A helical minibinder against the thiamine biosynthesis protein ThiS

The surface of ThiS covered by the binder comprised several strands, the loops beside them and the glycine-rich C-terminal tail. It offered a hydrophobic patch with acidic side chains along one edge. Every structure and binding effect described here was predicted by computation, not measured.

Target sequence: MSNQINLQVNGETRNCLSPITLPKLLQQLGFNPRLVAVEYNGEILHNQFWTETQIKNGDRLEVVTIVGGG

Starting binder: SAEERRRLRRLMDYVIRQHLLGVIDQARREGLTLEEAADLFGRHAAATVQSFIDRARQRRPLPEAEIAMIRRIGRSIYDSLLPELEAFMRAQ

Co-folded model of the target and the binder:
Amino acid sequence: MSNQINLQVNGETRNCLSPITLPKLLQQLGFNPRLVAVEYNGEILHNQFWTETQIKNGDRLEVVTIVGGG
Amino acid sequence: SAEERRRLRRLMDYVIRQHLLGVIDQARREGLTLEEAADLFGRHAAATVQSFIDRARQRRPLPEAEIAMIRRIGRSIYDSLLPELEAFMRAQ
């Protein structure tokens, strides 16, 4: 059973169908999950916890791309 | 606010630390000297600072004082992490 939920991502409202894992959500939002850091509801969420985290309506994500030096 | 600055610093520190870990890994694989590793880390840290400035500017007008604050935070983080890089390189 899937429900549409709304999130704040980098200060903008985005939506997705729940349930969803964080790596999948990041891909749908246009991020490469291997190249980002995530702050979830004000706390840094280490990637080992990403698949265990239930994304809920109203959640707040700050997604930062870890840029390469070239 | 002070709370927003602390949150910003924590996130910047986390991101710059991921670059540090990446640089250490690259130095091991490629046999970089300390000088080469430090230069690479410095460039990644500087790019991170600019990325945070750009992100903030996308959300709102960003006063020069806030830009300066972001740069100071990045400088402070870089200064605090460079000894860790040096220690890792010496242990190689």

Binder helix 1 lay over target A37, I44, V64, I66 and V67, while helix 2 reached target N10, E62, V64 and G68. Each variant changed binder residues in the best design so far, called the parent.

The consequence of L11Q/Q18H/R59I was a large drop in predicted binding. L11 had rested on target V64 and Q18 on target I66, while R59 had hydrogen-bonded to the target N10 backbone and paired with target E62. No reliable binding arrangement emerged, so the explanation is an inference: glutamine made a greasy contact polar, and isoleucine removed a salt bridge.

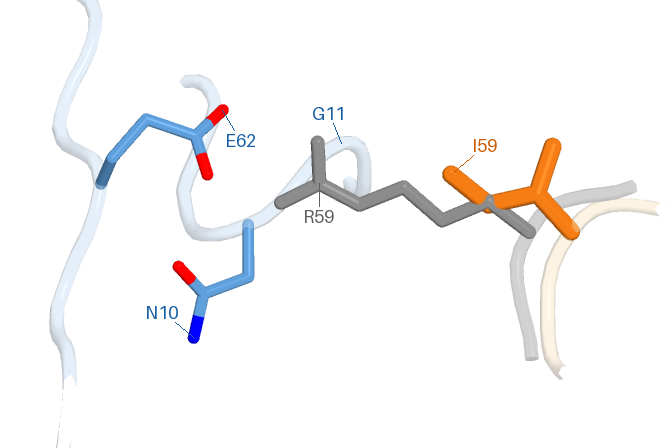
R59I overlaid on the parent's pose near target N10, G11 and E62, with the old side chain gray, the new one orange and target residues blue. In every panel, a dashed line is a polar contact in that particular model; only those that persist from model to model count as bonds in the text.

With Y14H/H19F/F52Y in place, the binder appeared to fall far short of the parent and could not be placed reliably. Y14 had covered target A37 and I44, H19 target I66 and V67, and F52 target V64. A smaller ring at 14 or a hydroxyl at 52 may have suited these nonpolar partners poorly.

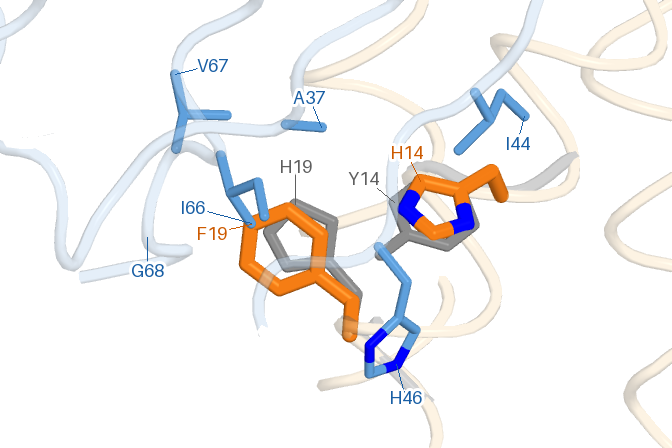
H19F and Y14H overlaid on the parent's pose, with target A37, I44, I66 and V67.

The L11V/T48H/R55Y variant was expected to bind much more weakly, and its position was uncertain. Valine shortened the side chain facing target V64. Tyrosine could not reproduce R55's salt bridge to target E62, and put its hydrogen bond to the target V63 backbone at risk. T48 had made no lasting contact.

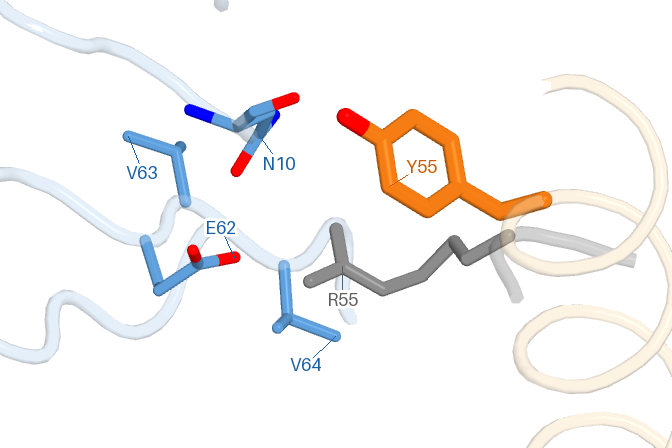
R55Y overlaid on the parent's pose, with target N10, E62, V63 and V64.

Predicted binding fell sharply after V15A/L34E/A47G, leaving no dependable model of the complex. Only V15 had steadily touched the target, at V64. Glycine at 47 may have loosened helix 2, but the changes could not be separated.

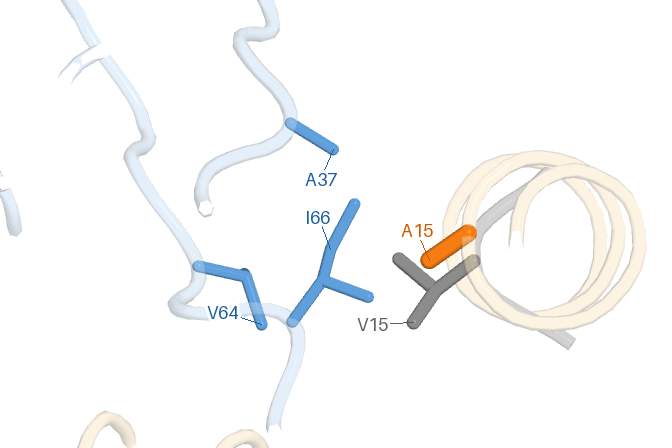
V15A near target A37, V64 and I66.

Carrying R7H/L11I/Y14G, the binder was modelled as far weaker than the parent, with no clear placement. Histidine probably could not sustain R7's salt bridge to target E39, isoleucine reshaped the contact with target V64, and glycine removed the ring covering target A37 and I44.

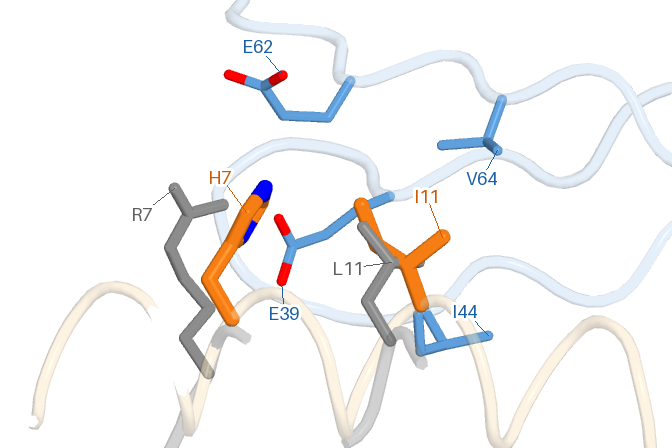
L11I and R7H near target E39, I44, E62 and V64.

The Y14A/R55Y/R59L variant was predicted to bind far less well and found no settled position. It gave up both arginines paired with target E62, along with the ring at 14, plausibly costing charge pairing and hydrophobic cover together.

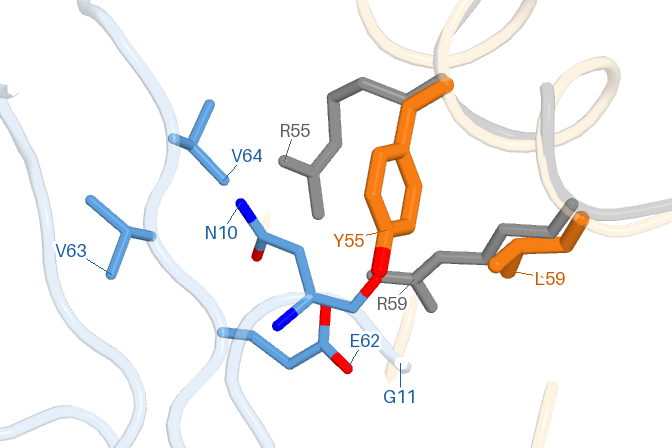
R55Y and R59L overlaid on the parent's pose, with target N10, E62, V63 and V64.

The result of L11R/V15L/R59Y was a steep loss of computed binding, without a trustworthy arrangement. L11 and V15 had shared target V64, where a charge and added bulk may have been unwelcome. Tyrosine at 59 could not form a salt bridge to target E62.

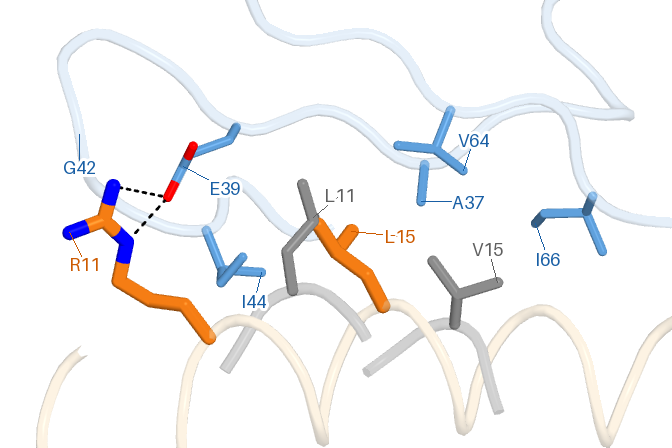
L11R and V15L near target A37, E39, V64 and I66.

With R7F/H44F/T48P, the model put the binder well behind the parent and left its location unresolved. The charge facing target E39 was gone, as was the polar ring against target G68. Proline, lacking a backbone NH, may also have disrupted helix 2.

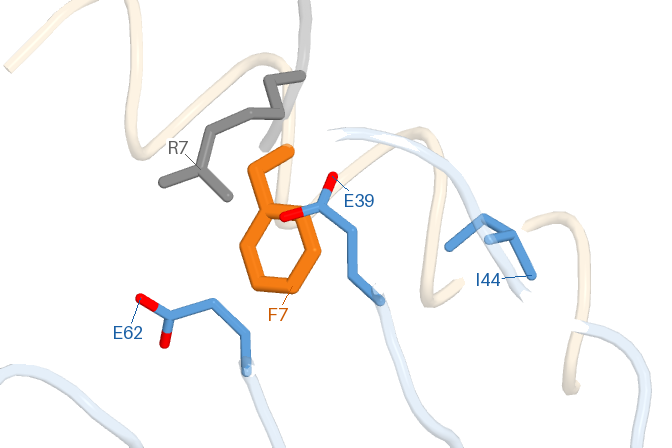
R7F near target E39, I44 and E62.

The Q18F/T48D/R55K variant showed much weaker predicted binding and no reliable fit. Phenylalanine enlarged the residue against target I66, and aspartate added negative charge to helix 2. Lysine kept R55's charge, but perhaps could not engage target E62 and the V63 backbone together.

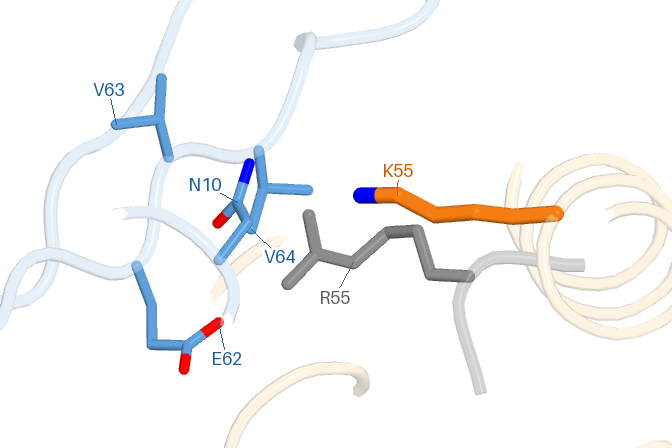
R55K near target N10, E62, V63 and V64.

Computed binding worsened greatly after R10H/H44Q/R59Q, and the complex was poorly defined. R10 had only grazed target G42 and I44, and H44 had lain against target G68. Neutral glutamine at 59 forfeited the salt bridge to target E62, one possible cause.

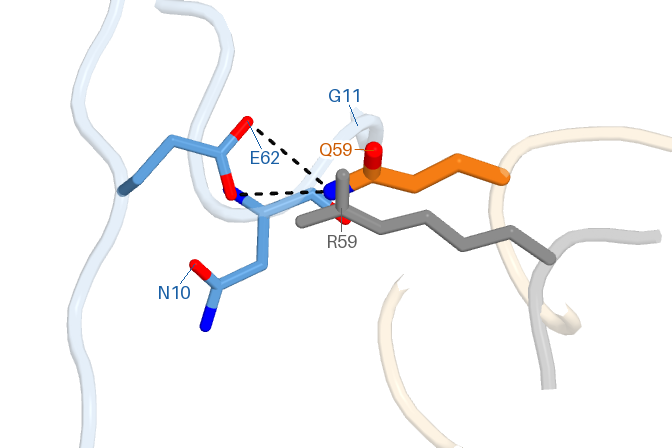
R59Q near target N10, G11 and E62.

Given R7K/R10D/R55A, the binder appeared far weaker than the parent and lacked a credible placement. Lysine preserved the charge facing target E39, but aspartate brought a potentially repulsive one nearby. Alanine erased R55's polar links to target E62 and V63.

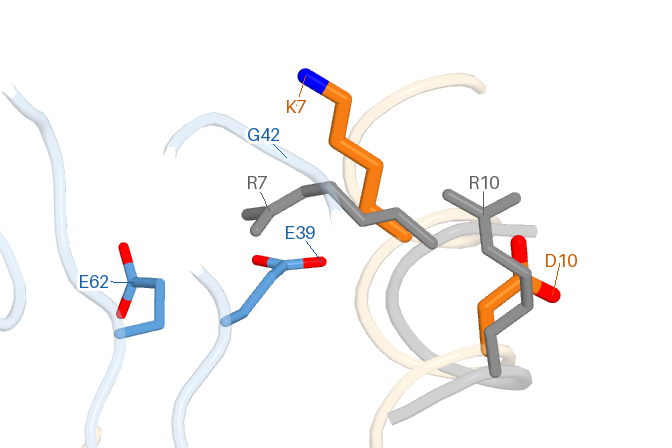
R7K and R10D near target E39, G42 and E62.

The V15A/H44N/R57E variant was also expected to bind much less well, with an uncertain arrangement. It shrank the side chains touching target V64 and G68 and reversed a charge that had no steady partner. The old contacts did not single out a cause.

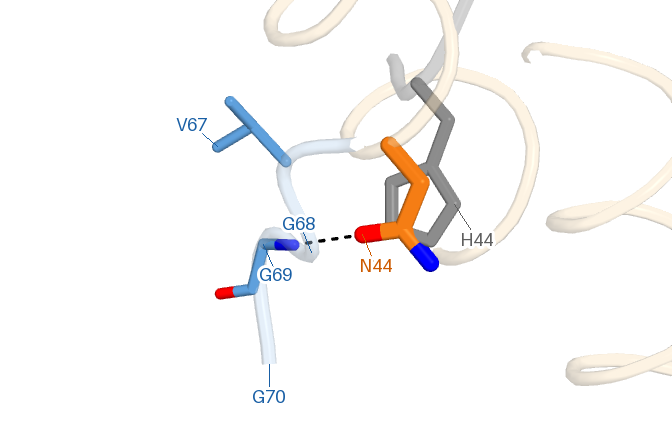
H44N near target V67, G68, G69 and G70.

The effect of Y14F/T48A/R55K was a plain decline in predicted binding, milder than the preceding ones, though placement remained unreliable. These conservative changes kept a ring for target A37 and I44 and a charge for target E62, which may have limited the loss.

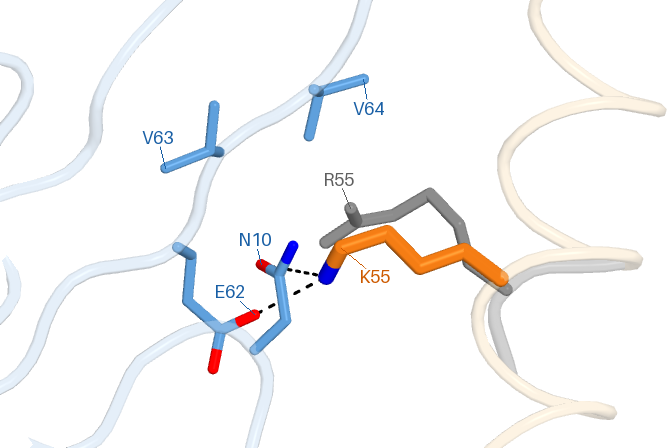
R55K beside target N10, E62, V63 and V64.

With Q18R/F52I/R59V, the binder was predicted to trail the parent badly and had no well-defined position. Arginine put a charge beside hydrophobic target I66, isoleucine replaced the ring on target V64, and valine removed a partner of target E62. Any of these could have contributed.

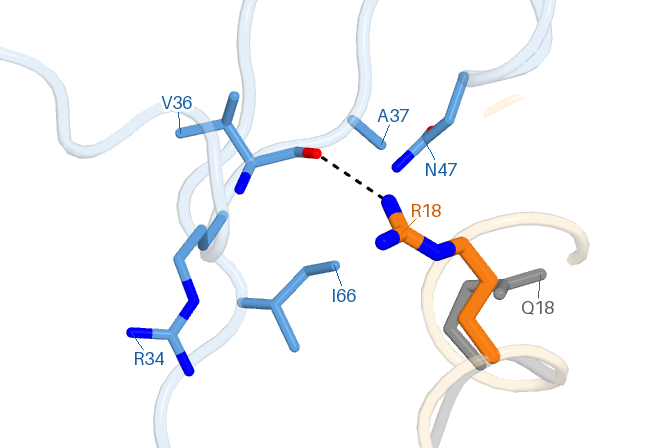
Q18R near target R34, V36, A37 and I66.

The L11F/H19T/G22S variant was predicted to bind much more strongly, and became the parent. Where leucine had touched only target V64, F11 spread across target A37, V38, E39, E62 and V64. T19 traded histidine's contacts with target I66 and V67 for a hydrogen bond to the V67 backbone, and S22 brushed target G68 and G69.

In helix 2, H44 and A47 now met target V67, and T48 hydrogen-bonded to its backbone. Binder V15 lost target V64 and lay against I66. The broad ring probably covered the strands better while small polar residues accommodated the tail, although no change was tested alone.

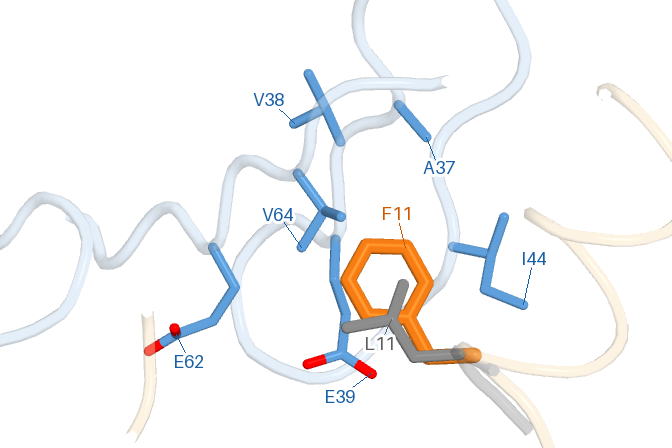
L11F among target A37, V38, E39, I44, E62 and V64.

Predicted binding dropped far below the new parent's after Y14F/Q26I/R55F. F14 still covered target A37, I44 and H46, but lacked the hydrogen bond that tyrosine had made to H46. F55 kept target V64 while losing N10 and the E62 salt bridge, and T48's bond to target V67 also disappeared. Position 26 had no steady contact either way. Hydrophobic contact apparently could not replace the polar links.

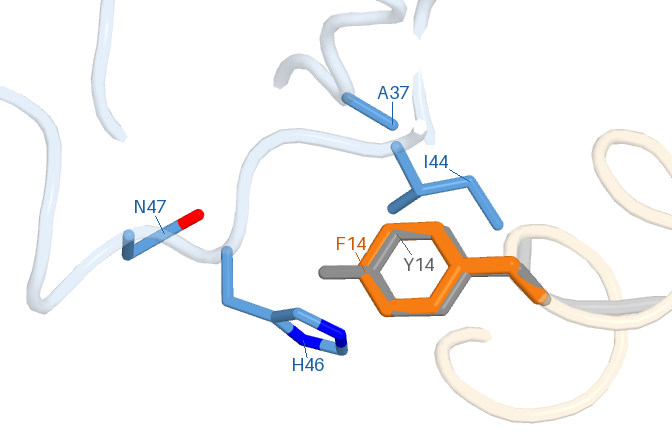
Y14F near target A37, I44, H46 and N47.

With F11H/Q18Y/R59L in place, the binder appeared much weaker than the parent and could no longer be placed reliably. Histidine put a smaller, polar ring in F11's broad seat, tyrosine added bulk at target I66, and leucine gave up R59's links to target N10 and E62. Each was a plausible liability.

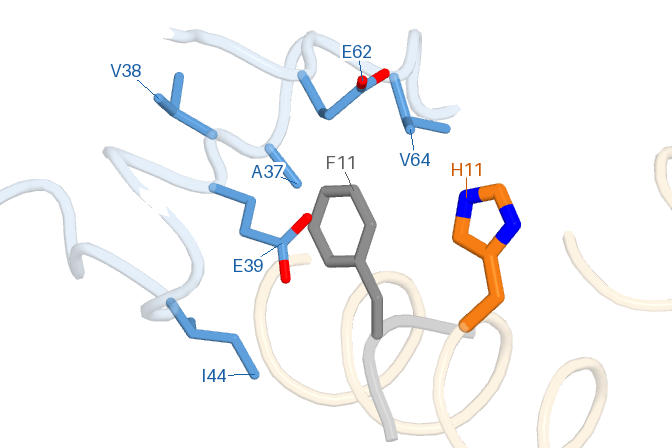
F11H among target A37, V38, E39, I44, E62 and V64.

The M12A/V15A/R60N variant was expected to bind more strongly than the parent, and was kept. Positions 12 and 60 made no steady contact before or after. V15 had pressed on target I66, whereas A15 only skimmed target A37, V64 and I66. Binder S22 settled against target G68, and S51 met target T65 and hydrogen-bonded to its backbone. R7 lost contact with target E39, and the bonds from T19 and R59 to the target backbone lapsed.

A smaller residue at 15 may have let the helices reseat. V15A had twice appeared in variants predicted to be weaker, however, so any benefit probably depended on the accompanying changes.

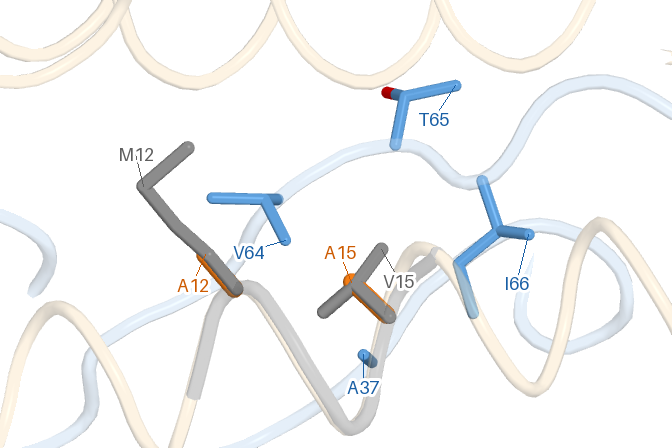
V15A and M12A near target A37, V64, T65 and I66.

This design was the best overall, carrying L11F/M12A/V15A/H19T/G22S/R60N. Its interface was modelled with confidence, and its predicted binding was far better than the starting binder's.

Final binder: SAEERRRLRRFADYAIRQTLLSVIDQARREGLTLEEAADLFGRHAAATVQSFIDRARQRNPLPEAEIAMIRRIGRSIYDSLLPELEAFMRAQ

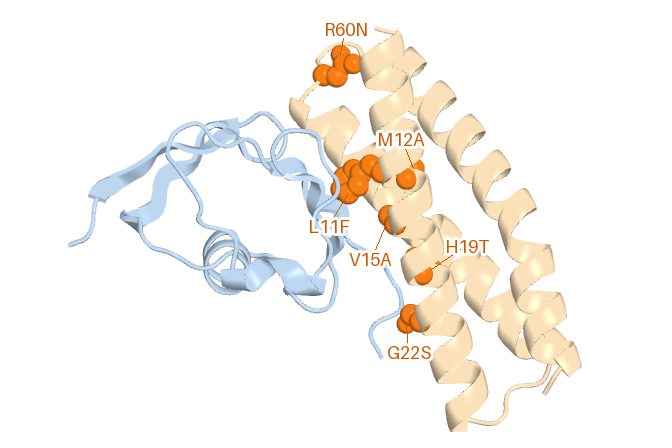
The final complex, with the target pale blue, the binder pale orange and side chains that differ from the start as orange spheres.

The predictions favored aromatic cover of the target's hydrophobic patch: binder F11 across A37 to E39, E62 and V64, Y14 over A37, I44 and H46, and F52 on V64. At the acidic edge they favored binder R55 and R59, both paired with target E62, with Q58 hydrogen-bonding to target E12. Along the tail they favored small hydroxyl side chains, with binder S51, T48 and S22 bonding to the backbone of target T65, V67 and G68, respectively. Binder Q18 rested on target I66, and H44 and A47 on target V67.

The predictions argued against polar residues at binder position 11, shrinking the rings at 14 and 52, replacing either arginine at 55 or 59, and adding bulk at 18. Because every variant combined several changes, these preferences are inferences about combinations more than rules for single residues.